# Antibody Fv variants against a DUF5133 domain-containing protein

The target was a DUF5133 domain-containing protein from Streptomycetaceae, possibly a single domain of the full protein. Its site was a largely helical surface with an adjoining loop, mixing nonpolar and charged side chains.

Target sequence: MLMAHPVVLKNLIAQYEALCVLHAEEGSETVRQRMDDVAYTLCVSTGTRDLDTALAAARQQLPGARPEDGSLLTA

Starting Fv: VH: QVQLVQSGAEVKKPGASVKVSCKAFGYTFTDRFMHWVRQAPGQGLEWVGWIYPSRGTTRYAQKFQGRVTMTRDTSISTAYMELSRLRSDDTAVYYCARIRGEFYRVLDSWGQGTMVTVSS VL: DIQMTQSPSSVSASVGDRVTIACQASQYIDNDLNWYQQRPGKAPQLLIYAADNLESGVPSRFSGSGSGTDFTLTINSLQPEDFATYYCQQSKFLPDTFGGGTKLEIK

Backbone model:
């Protein structure tokens, strides 16, 4: 299974989160459609079938999610 | 599963501040907006504002601008609402509530509420 | 801000009755209307989202309808546990606003 580079995943998460804020402020259908597009890209980029799983997988590829001092990743 | 547990009741004097906490369980805290809603005794529900825990971004109802601050600590999955310069008409139960998901701003999980009483 | 008008403010009914609660928005809100139940001394609980979608675990005797500005919540075959206050909430435009509530009393 190929997963996108951590920089790409970080940018997709950032884009998704920015769209969430914009949607929370305006409720625009155009923004919702853009959120759908980014959510789909996150799923493809992480090899997952749904957004919640995609976000979890993508975040695990970023600095600060990896156990370095013996901490465990919680599923 | 999803559970929001709030801090205990507070009694404050006019002019003081209160900080209410809301600890989240059963989901990824940073993935959902957290709303705060209050209810004065015998009254209806009033929206106070929201925080997006992932970014710390907030939006407040105009009525509370300048007196409310919403924050979070993602390391302990906890949201906070601080209301300053308290008045007697701030006496209310304060609820935290989570939105259902990214597309529906509907509050599908609520904390048990925190009673804040402002009296001399 | 969008004003949400609920009617009636209270209703008294018997077990087994059908009760209808109305909610009117001051502006067009599509189907971005949600219904909550609040039992005495408890936090509100979600019943219906997006006008007519029943939340998981909510009994099928509850239903919602409407779009635009006029919405209804219907309770078929009223049960003793339905004694509560019901709130509508629009979620199209900030600030999200709630109706004034409808108190349902069981005779």
């Amino acid at each position: 299974m190929l997963m996108a580079h951590p920089v790409v995943l970080k940018n997709l998460i950032a884009q998704y989160e920015a769209l969430c804020v914009l949607h929370a402020e305006e409720g625009s259908e155009t923004v919702r459609q853009r959120m759908d597009d980014v959510a789909y890209t996150l799923c493809v980029s992480t090899g997952t079938r749904d957004l919640d799983t995609a976000l979890a997988a993508a975040r695990q590829q970023l600095p600060g999610a990896r156990p370095e001092d013996g901490s465990l990743l919680t599923a | 599963q999803v559970q929001l547990v709030q801090s205990g009741a507070e009694v404050k004097k006019p002019g003081a501040s209160v900080k209410v906490s809301c600890k989240a369980f059963g989901y990824t805290f940073t993935d959902r907006f957290m709303h705060w809603v209050r209810q004065a005794p015998g009254q209806g529900l009033e929206w106070v504002g929201w925080i997006y825990p992932s970014r710390g971004t907030t939006r407040y109802a105009q009525k509370f601008q300048g007196r409310v601050t919403m924050t979070r600590d993602t390391s302990i999955s906890t949201a906070y609402m601080e209301l300053s310069r308290l008045r007697s008409d701030d006496t209310a139960v304060y609820y935290c509530a989570r939105i259902r998901g990214e597309f529906y701003r509907v509050l599908d999980s609520w904390g048990q509420g925190t009673m804040v009483t402002v009296s001399s | 801000d969008i004003q949400m008008t609920q009617s009636p403010s209270s209703v008294s009914a018997s077990v087994g009755d059908r009760v209808t609660i109305a909610c009117q928005a001051s502006q067009y809100i599509d189907n971005d209307l949600n219904w909550y139940q609040q039992r005495p001394g408890k936090a509100p609980q979600l019943l219906i989202y997006a006008a007519d979608n029943l939340e998981s675990g909510v009994p099928s005797r509850f239903s919602g309808s409407g779009s635009g500005t006029d919405f209804t919540l219907t309770i078929n075959s009223l049960q003793p546990e339905d004694f509560a206050t019901y709130y509508c909430q629009q979620s199209k435009f900030l600030p999200d606003t709630f109706g004034g509530g409808t108190k349902l009393e069981i005779k």

All structures were modelled and all binding effects predicted from them, with nothing measured. Numbering is sequential along each chain, and binder residues are marked VH or VL. Each candidate was built on and compared with the working design, the best one up to that point.

## CDR-H2 and the CDR3 loops

With VH W50V and VH F103Q in the candidate, the starting design was predicted to remain the better binder. VH Trp50 had rested on target Ala24, and VH Phe103 on target Arg32, Met35 and Asp36. The candidate could not be placed reliably on the target. Lost aromatic surface was a plausible cause, though neither substitution was isolated.

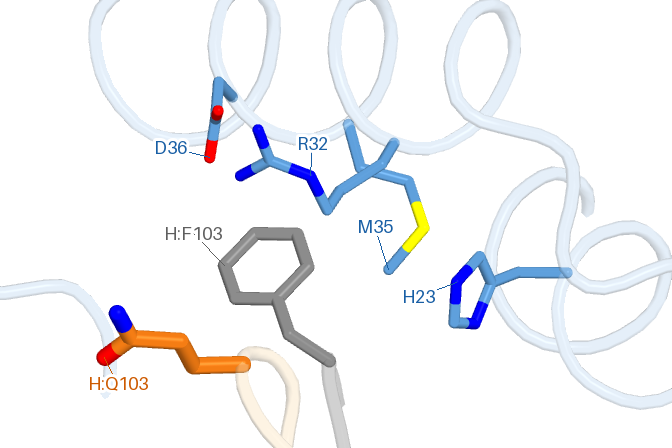
VH F103Q overlaid on the earlier pose near target His23, Arg32, Met35 and Asp36, with the old side chain gray, the new one orange and target residues blue. Each close-up shows one of several predicted models, with close polar atoms joined by dashes; the text follows the consensus of the predictions, so the two can differ.

According to the structural model, VH W50F with VH R105L decreased binding. Phenylalanine offered target Ala24 a smaller ring, and leucine could not supply the side-chain hydrogen bond that VH Arg105 had made to the same alanine's backbone. Either might have mattered, but no dependable complex emerged to show it.

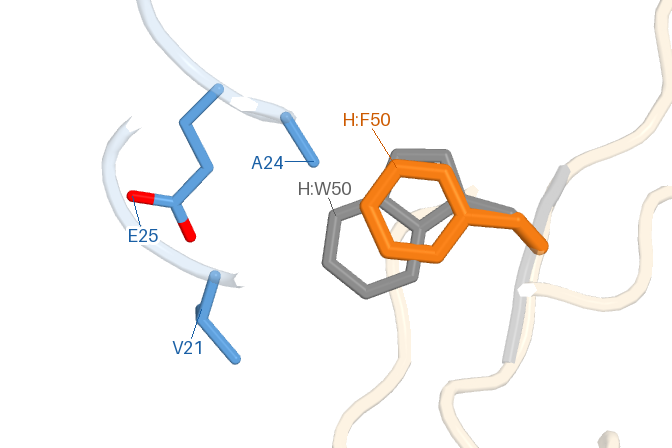
VH W50F overlaid on the earlier pose, with target Val21, Ala24 and Glu25.

Binding-wise, the candidate with VH R55N and VL L94E was predicted to be impaired. VH Arg55 had formed a salt bridge with target Glu17, touched target Ala18 and hydrogen-bonded to the backbone of target Ala14, while VL Leu94 lay against target Glu25. The new pose was uncertain, but removing a positive charge and adding a negative one probably suited these glutamates poorly.

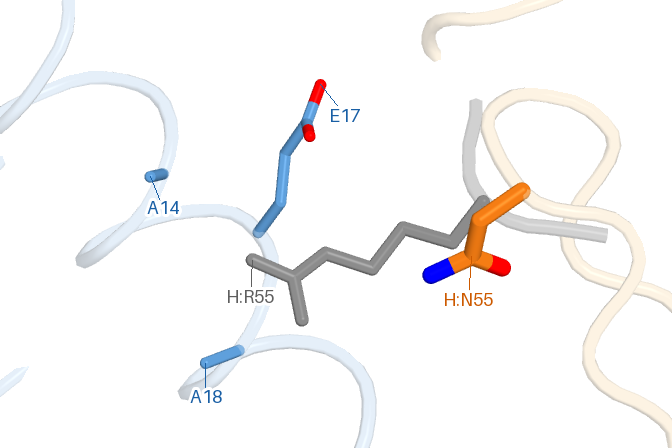
VH R55N beside target Ala14, Glu17 and Ala18.

With VH E102Y and VL L94P present, the binder's modelled hold tightened. VH Tyr102 kept the glutamate's contact with target Tyr16 and also reached target Leu51, putting a ring in place of a charge beside hydrophobic residues. VL Pro94 lay along target Ala24 through Gly27, where leucine had met only Glu25. Either could have helped, and both entered the working design.

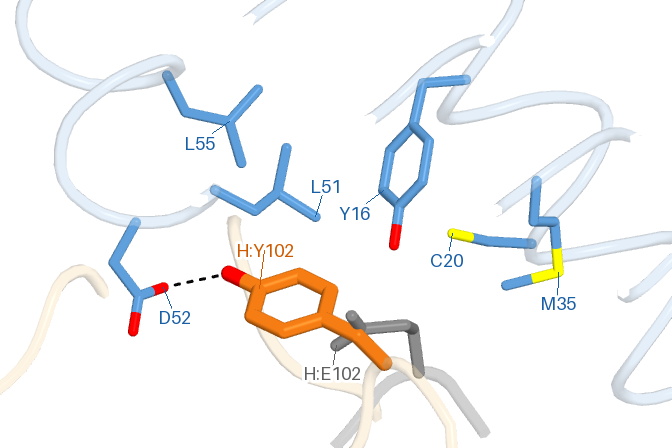
VH E102Y among target Tyr16, Cys20, Met35 and Leu51.

The candidate with VL N31I and VL P94I showed essentially unchanged predicted binding and was not adopted. VL position 31 had no lasting target contact with either side chain. VL Ile94 kept target Ala24 and Glu25 but lost Glu26 and Gly27, suggesting that proline's extra reach along the loop counted for little.

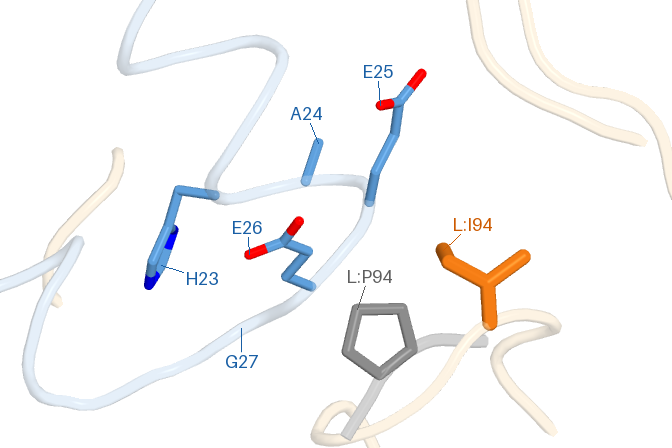
VL P94I beside target His23 through Gly27.

Once VH T57M and VH Y102V went in, the working design was expected to stay the better binder. VH Met57 still met target Val21, and VH Val102 still met target Tyr16 and Leu51. Elsewhere, VH Tyr52 lost target Cys20, while target Arg32 gained a hydrogen bond with the VH Phe103 backbone and a salt bridge with VL Asp32. These mixed changes did not clearly explain the decline.

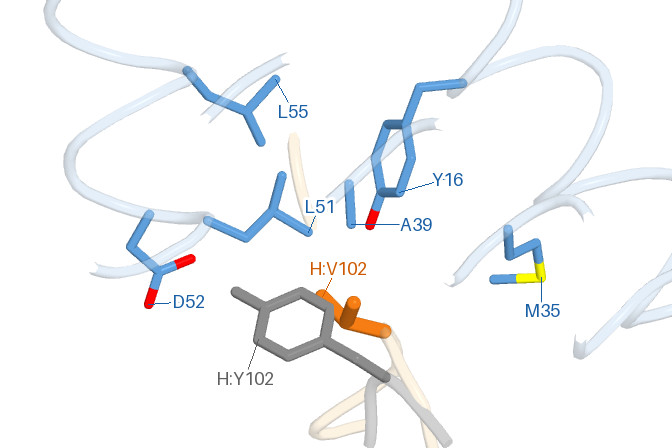
VH Y102V near target Tyr16, Met35, Ala39 and Leu51.

## Around the target helix bearing Glu17 and Val21

In the model, VH R55P with VH R105K decreased binding sharply. In the working design, VH Arg55 paired with target Glu17 and VH Arg105 hydrogen-bonded to target His23. The candidate had no trustworthy pose. Proline removed a charge and may have distorted CDR-H2, while lysine kept its charge but lacked arginine's hydrogen-bonding geometry.

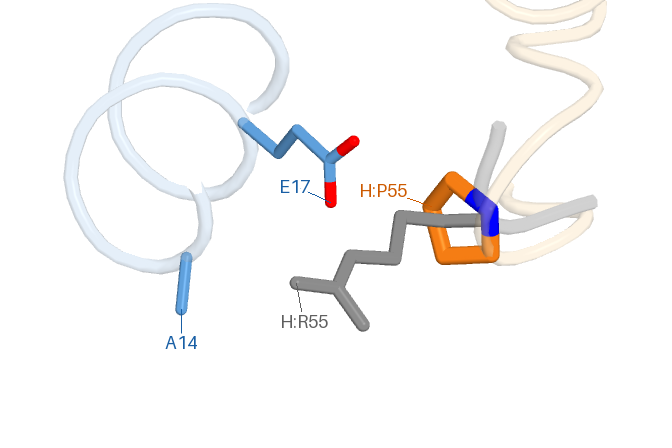
VH R55P beside target Ala14 and Glu17.

For binding, the candidate with VH S54H and VH F103H was computed to be about level, so the working design stood. VH His54 preserved serine's hydrogen bond to target Glu17 and added packing there. VH His103 hydrogen-bonded to target Asp36, against which phenylalanine had packed. Both positions seemed to accept histidine, although opposing effects could have cancelled.

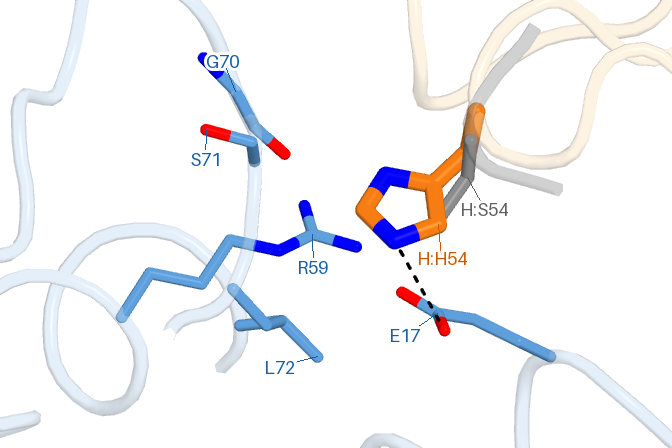
VH S54H with target Glu17, Arg59 and Gly70 through Leu72.

When VH Y52H and VL K92N were present, the predicted hold loosened greatly, and the binder's placement became unclear. VH Tyr52 had spanned target Glu17, Cys20 and Val21, whereas VL Lys92 only grazed target Gly27 and Glu29. That made the smaller, more polar ring at VH position 52 the likelier cause, without proving it.

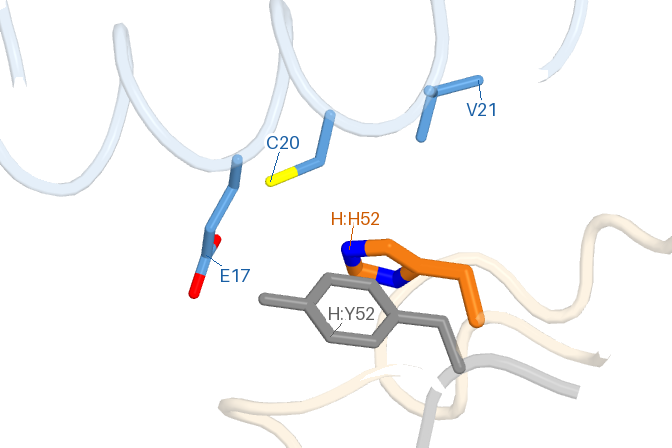
VH Y52H beside target Glu17, Cys20 and Val21.

The candidate with VH Y52F and VH S54R showed poorer computed binding. VH Phe52 retained target Glu17 and Val21 but lost Cys20, and VH Thr57 left target Val21. VH Arg54 replaced serine's hydrogen bond with a salt bridge to target Glu17, yet also pressed against target Arg59. Repulsion there, or the reduced packing, may have outweighed the new bridge.

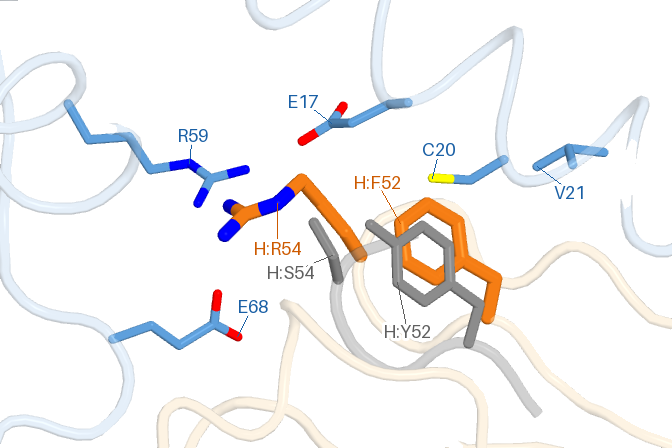
VH Y52F and VH S54R with target Glu17, Cys20, Val21 and Arg59.

With VH F33N and VH Y52R introduced, the working design was predicted to be the better binder by far. VH Phe33 had covered target Cys20, Val21 and Ala24, sharing the cysteine and valine with VH Tyr52. No convincing complex resulted. Polar side chains presumably made a poor cover for this nonpolar patch, even with target Glu17 near the arginine.

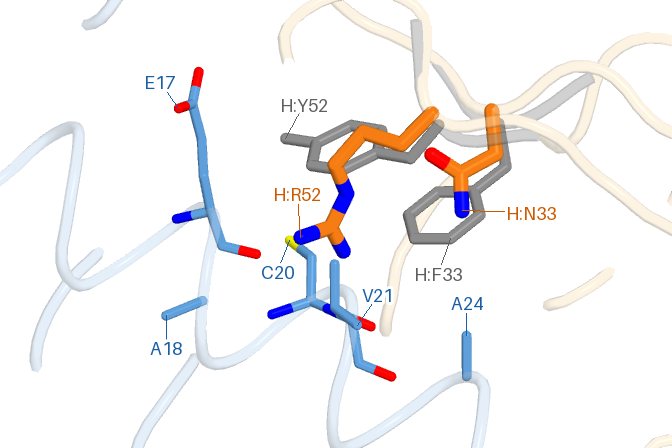
VH F33N and VH Y52R overlaid on the earlier pose, with target Glu17, Cys20, Val21 and Ala24.

According to the model, VH W50K with VH T57R greatly decreased binding. VH Trp50 had lain over target Ala24 and Glu25, and VH Thr57 against target Val21. The new arrangement was unresolved, but flexible, positive side chains apparently could not replace that packing, despite the acidic neighbourhood.

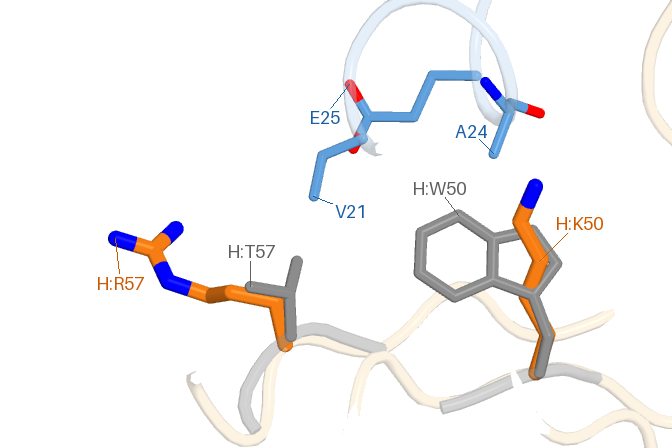
VH W50K and VH T57R overlaid on the earlier pose, with target Val21, Ala24 and Glu25.

## CDR-H3, CDR-L3 and the target loop

Binding-wise, the candidate with VH Y102P and VL F93R was predicted to be improved, and both substitutions were kept. VH Pro102 stayed on target Tyr16 and exchanged target Leu51 for Met35. Neighbouring VH Phe103 gained packing on target Met35 and a backbone hydrogen bond to target Arg32, so proline may have set CDR-H3 in a useful shape. VL position 93 made no steady contact before or after, though its new charge could have contributed.

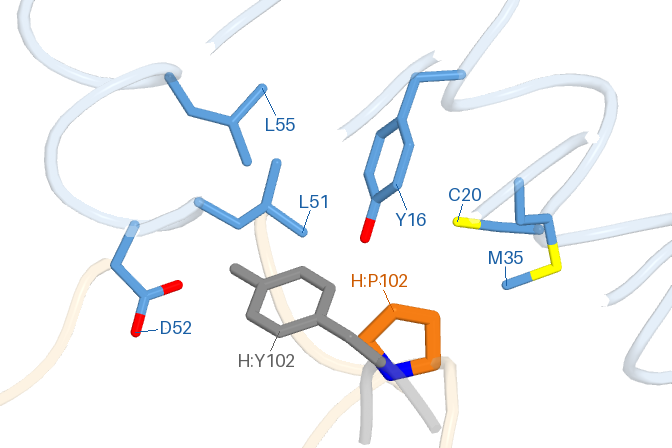
VH Y102P among target Tyr16, Cys20, Met35 and Leu51.

With VH Y104N and VL D96Y in place, the computed hold tightened, and this candidate became the working design. VH Tyr104 had only brushed target Arg32, and asparagine made no persistent contact. VL Tyr96 hydrogen-bonded to the backbone of target Ala24, which aspartate had not engaged. VL Pro94 kept only target Glu25, but VL Lys92 gained a salt bridge to target Glu26 and a backbone hydrogen bond with target Gly27, and VH Arg105 packed against target His23. This more polar grip on the loop plausibly explained the gain.

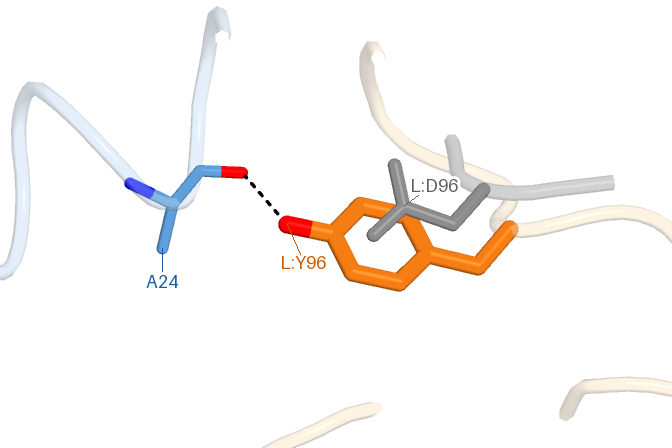
VL D96Y beside target Ala24, with the old binder overlaid on the new pose.

## Across the heavy-chain loops and CDR-L3

The candidate with VH D31I and VL R93Y showed much poorer predicted binding. VH Ile31 packed against target Asp52 and Leu55, relieving a close approach of negative charges but giving up a salt bridge to target Arg59. VL Arg93 had by now paired with target Glu26, which tyrosine scarcely reached, and VL Lys92 also lost its bonds to the target loop. The added packing apparently could not make up for the lost charge pairs.

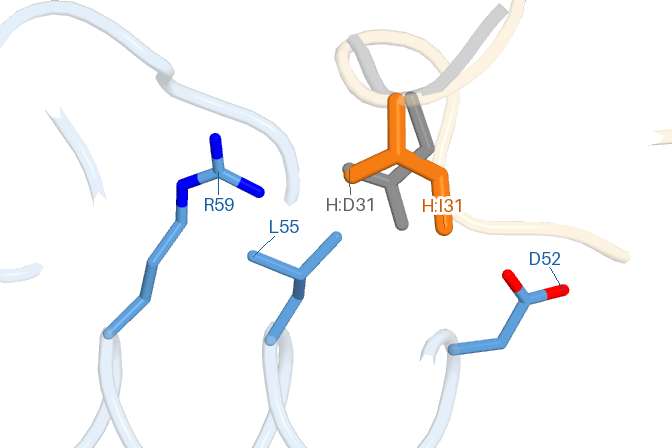
VH D31I beside target Asp52, Leu55 and Arg59.

After VH Y52R and VL R93L were made, the working design was expected to remain much the better binder. The substitutions removed the ring over target Glu17, Cys20 and Val21 and a charge paired with target Glu26. No reliable pose was available to apportion the damage.

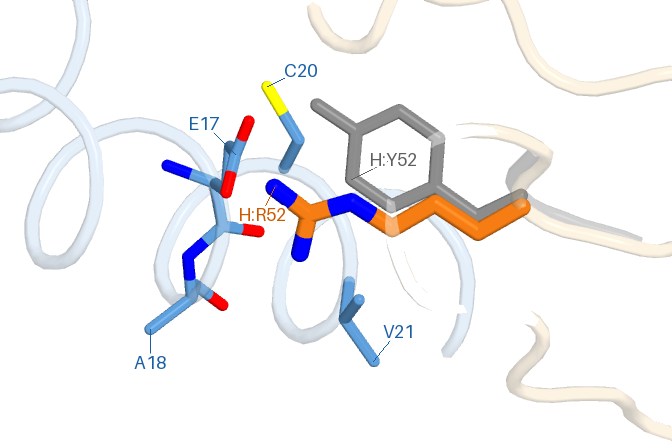
VH Y52R overlaid on the earlier pose, with target Glu17, Ala18, Cys20 and Val21.

The model indicated that VH R55T with VH F103S decreased binding. VH Thr55 still touched target Glu17 but could not form arginine's salt bridge. VH Ser103 only skimmed the surface, where phenylalanine had sat against target Arg32, Met35 and Asp36. Both shorter side chains may have contributed.

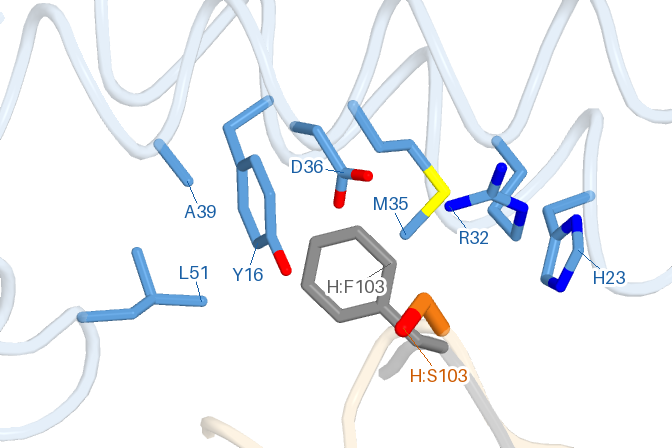
VH F103S near target His23, Arg32, Met35 and Asp36.

In binding terms, the candidate with VH W50M and VH R105D was predicted to be impaired. VH Met50 hardly reached target Ala24 and lost Glu25, while VH Asp105 left target His23 for a salt bridge with target Arg32. The binder shifted, separating VH Phe33 from target Val21 and breaking the hydrogen bond from VH Ser54 to target Glu17. The new bridge seemingly did not compensate for the altered fit.

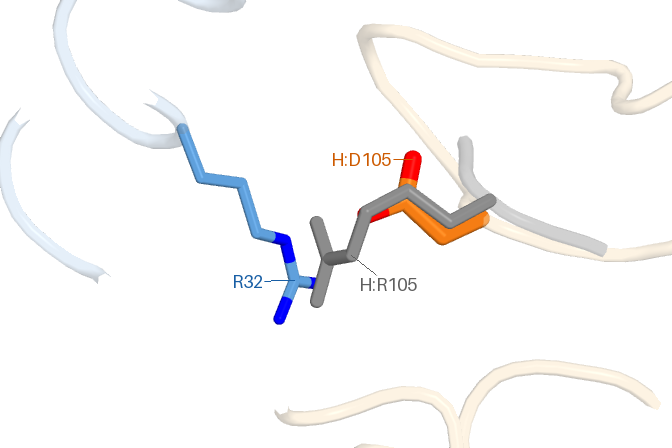
VH R105D beside target Arg32, with the old binder overlaid on the new pose.

## The whole interface

The best design carried VH E102P and Y104N with VL F93R, L94P and D96Y. It was predicted to bind far better than the start, with a confidently modelled interface.

Final Fv: VH: QVQLVQSGAEVKKPGASVKVSCKAFGYTFTDRFMHWVRQAPGQGLEWVGWIYPSRGTTRYAQKFQGRVTMTRDTSISTAYMELSRLRSDDTAVYYCARIRGPFNRVLDSWGQGTMVTVSS VL: DIQMTQSPSSVSASVGDRVTIACQASQYIDNDLNWYQQRPGKAPQLLIYAADNLESGVPSRFSGSGSGTDFTLTINSLQPEDFATYYCQQSKRPPYTFGGGTKLEIK

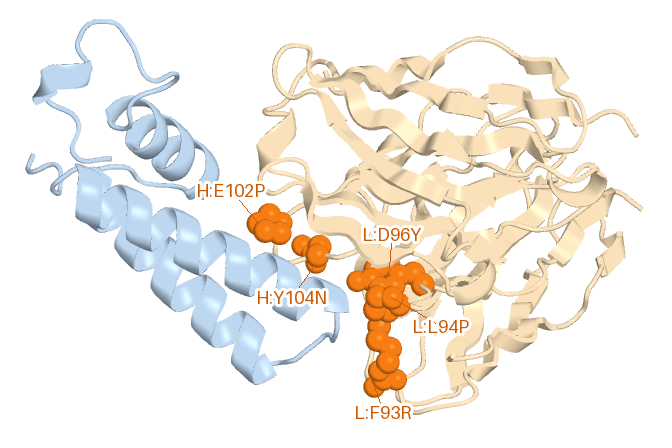
The final complex, with the target pale blue, the binder pale orange and side chains that differ from the start as orange spheres.

The predictions favored aromatic cover over target Cys20, Val21 and Ala24, supplied by VH Phe33, Trp50 and Tyr52. Beside it, they favored a hydrogen-bonding side chain at VH position 54 and arginine at VH position 55, both facing target Glu17. In CDR-H3, the preferred set was VH Pro102 against target Tyr16 and Met35, a ring at VH position 103 by target Asp36, and VH Arg105 at target His23.

Around that core, the predictions favored complementary charges: VL Lys92 and Arg93 with target Glu26, and VH Asp31 with target Arg59. VH Arg32 and Arg59 also paired with target Asp52 and Glu25 respectively, but were never varied. VL Tyr96 provided a hydrogen bond to the target backbone, while VL position 94 appeared to accept proline or isoleucine.

The changes to avoid, on these predictions, were shrinking or charging the central aromatics, removing salt-bridge partners, and introducing like charges beside target Glu25 or Arg59. Because substitutions came in pairs, these preferences were firmer for the interface as a whole than for any single residue.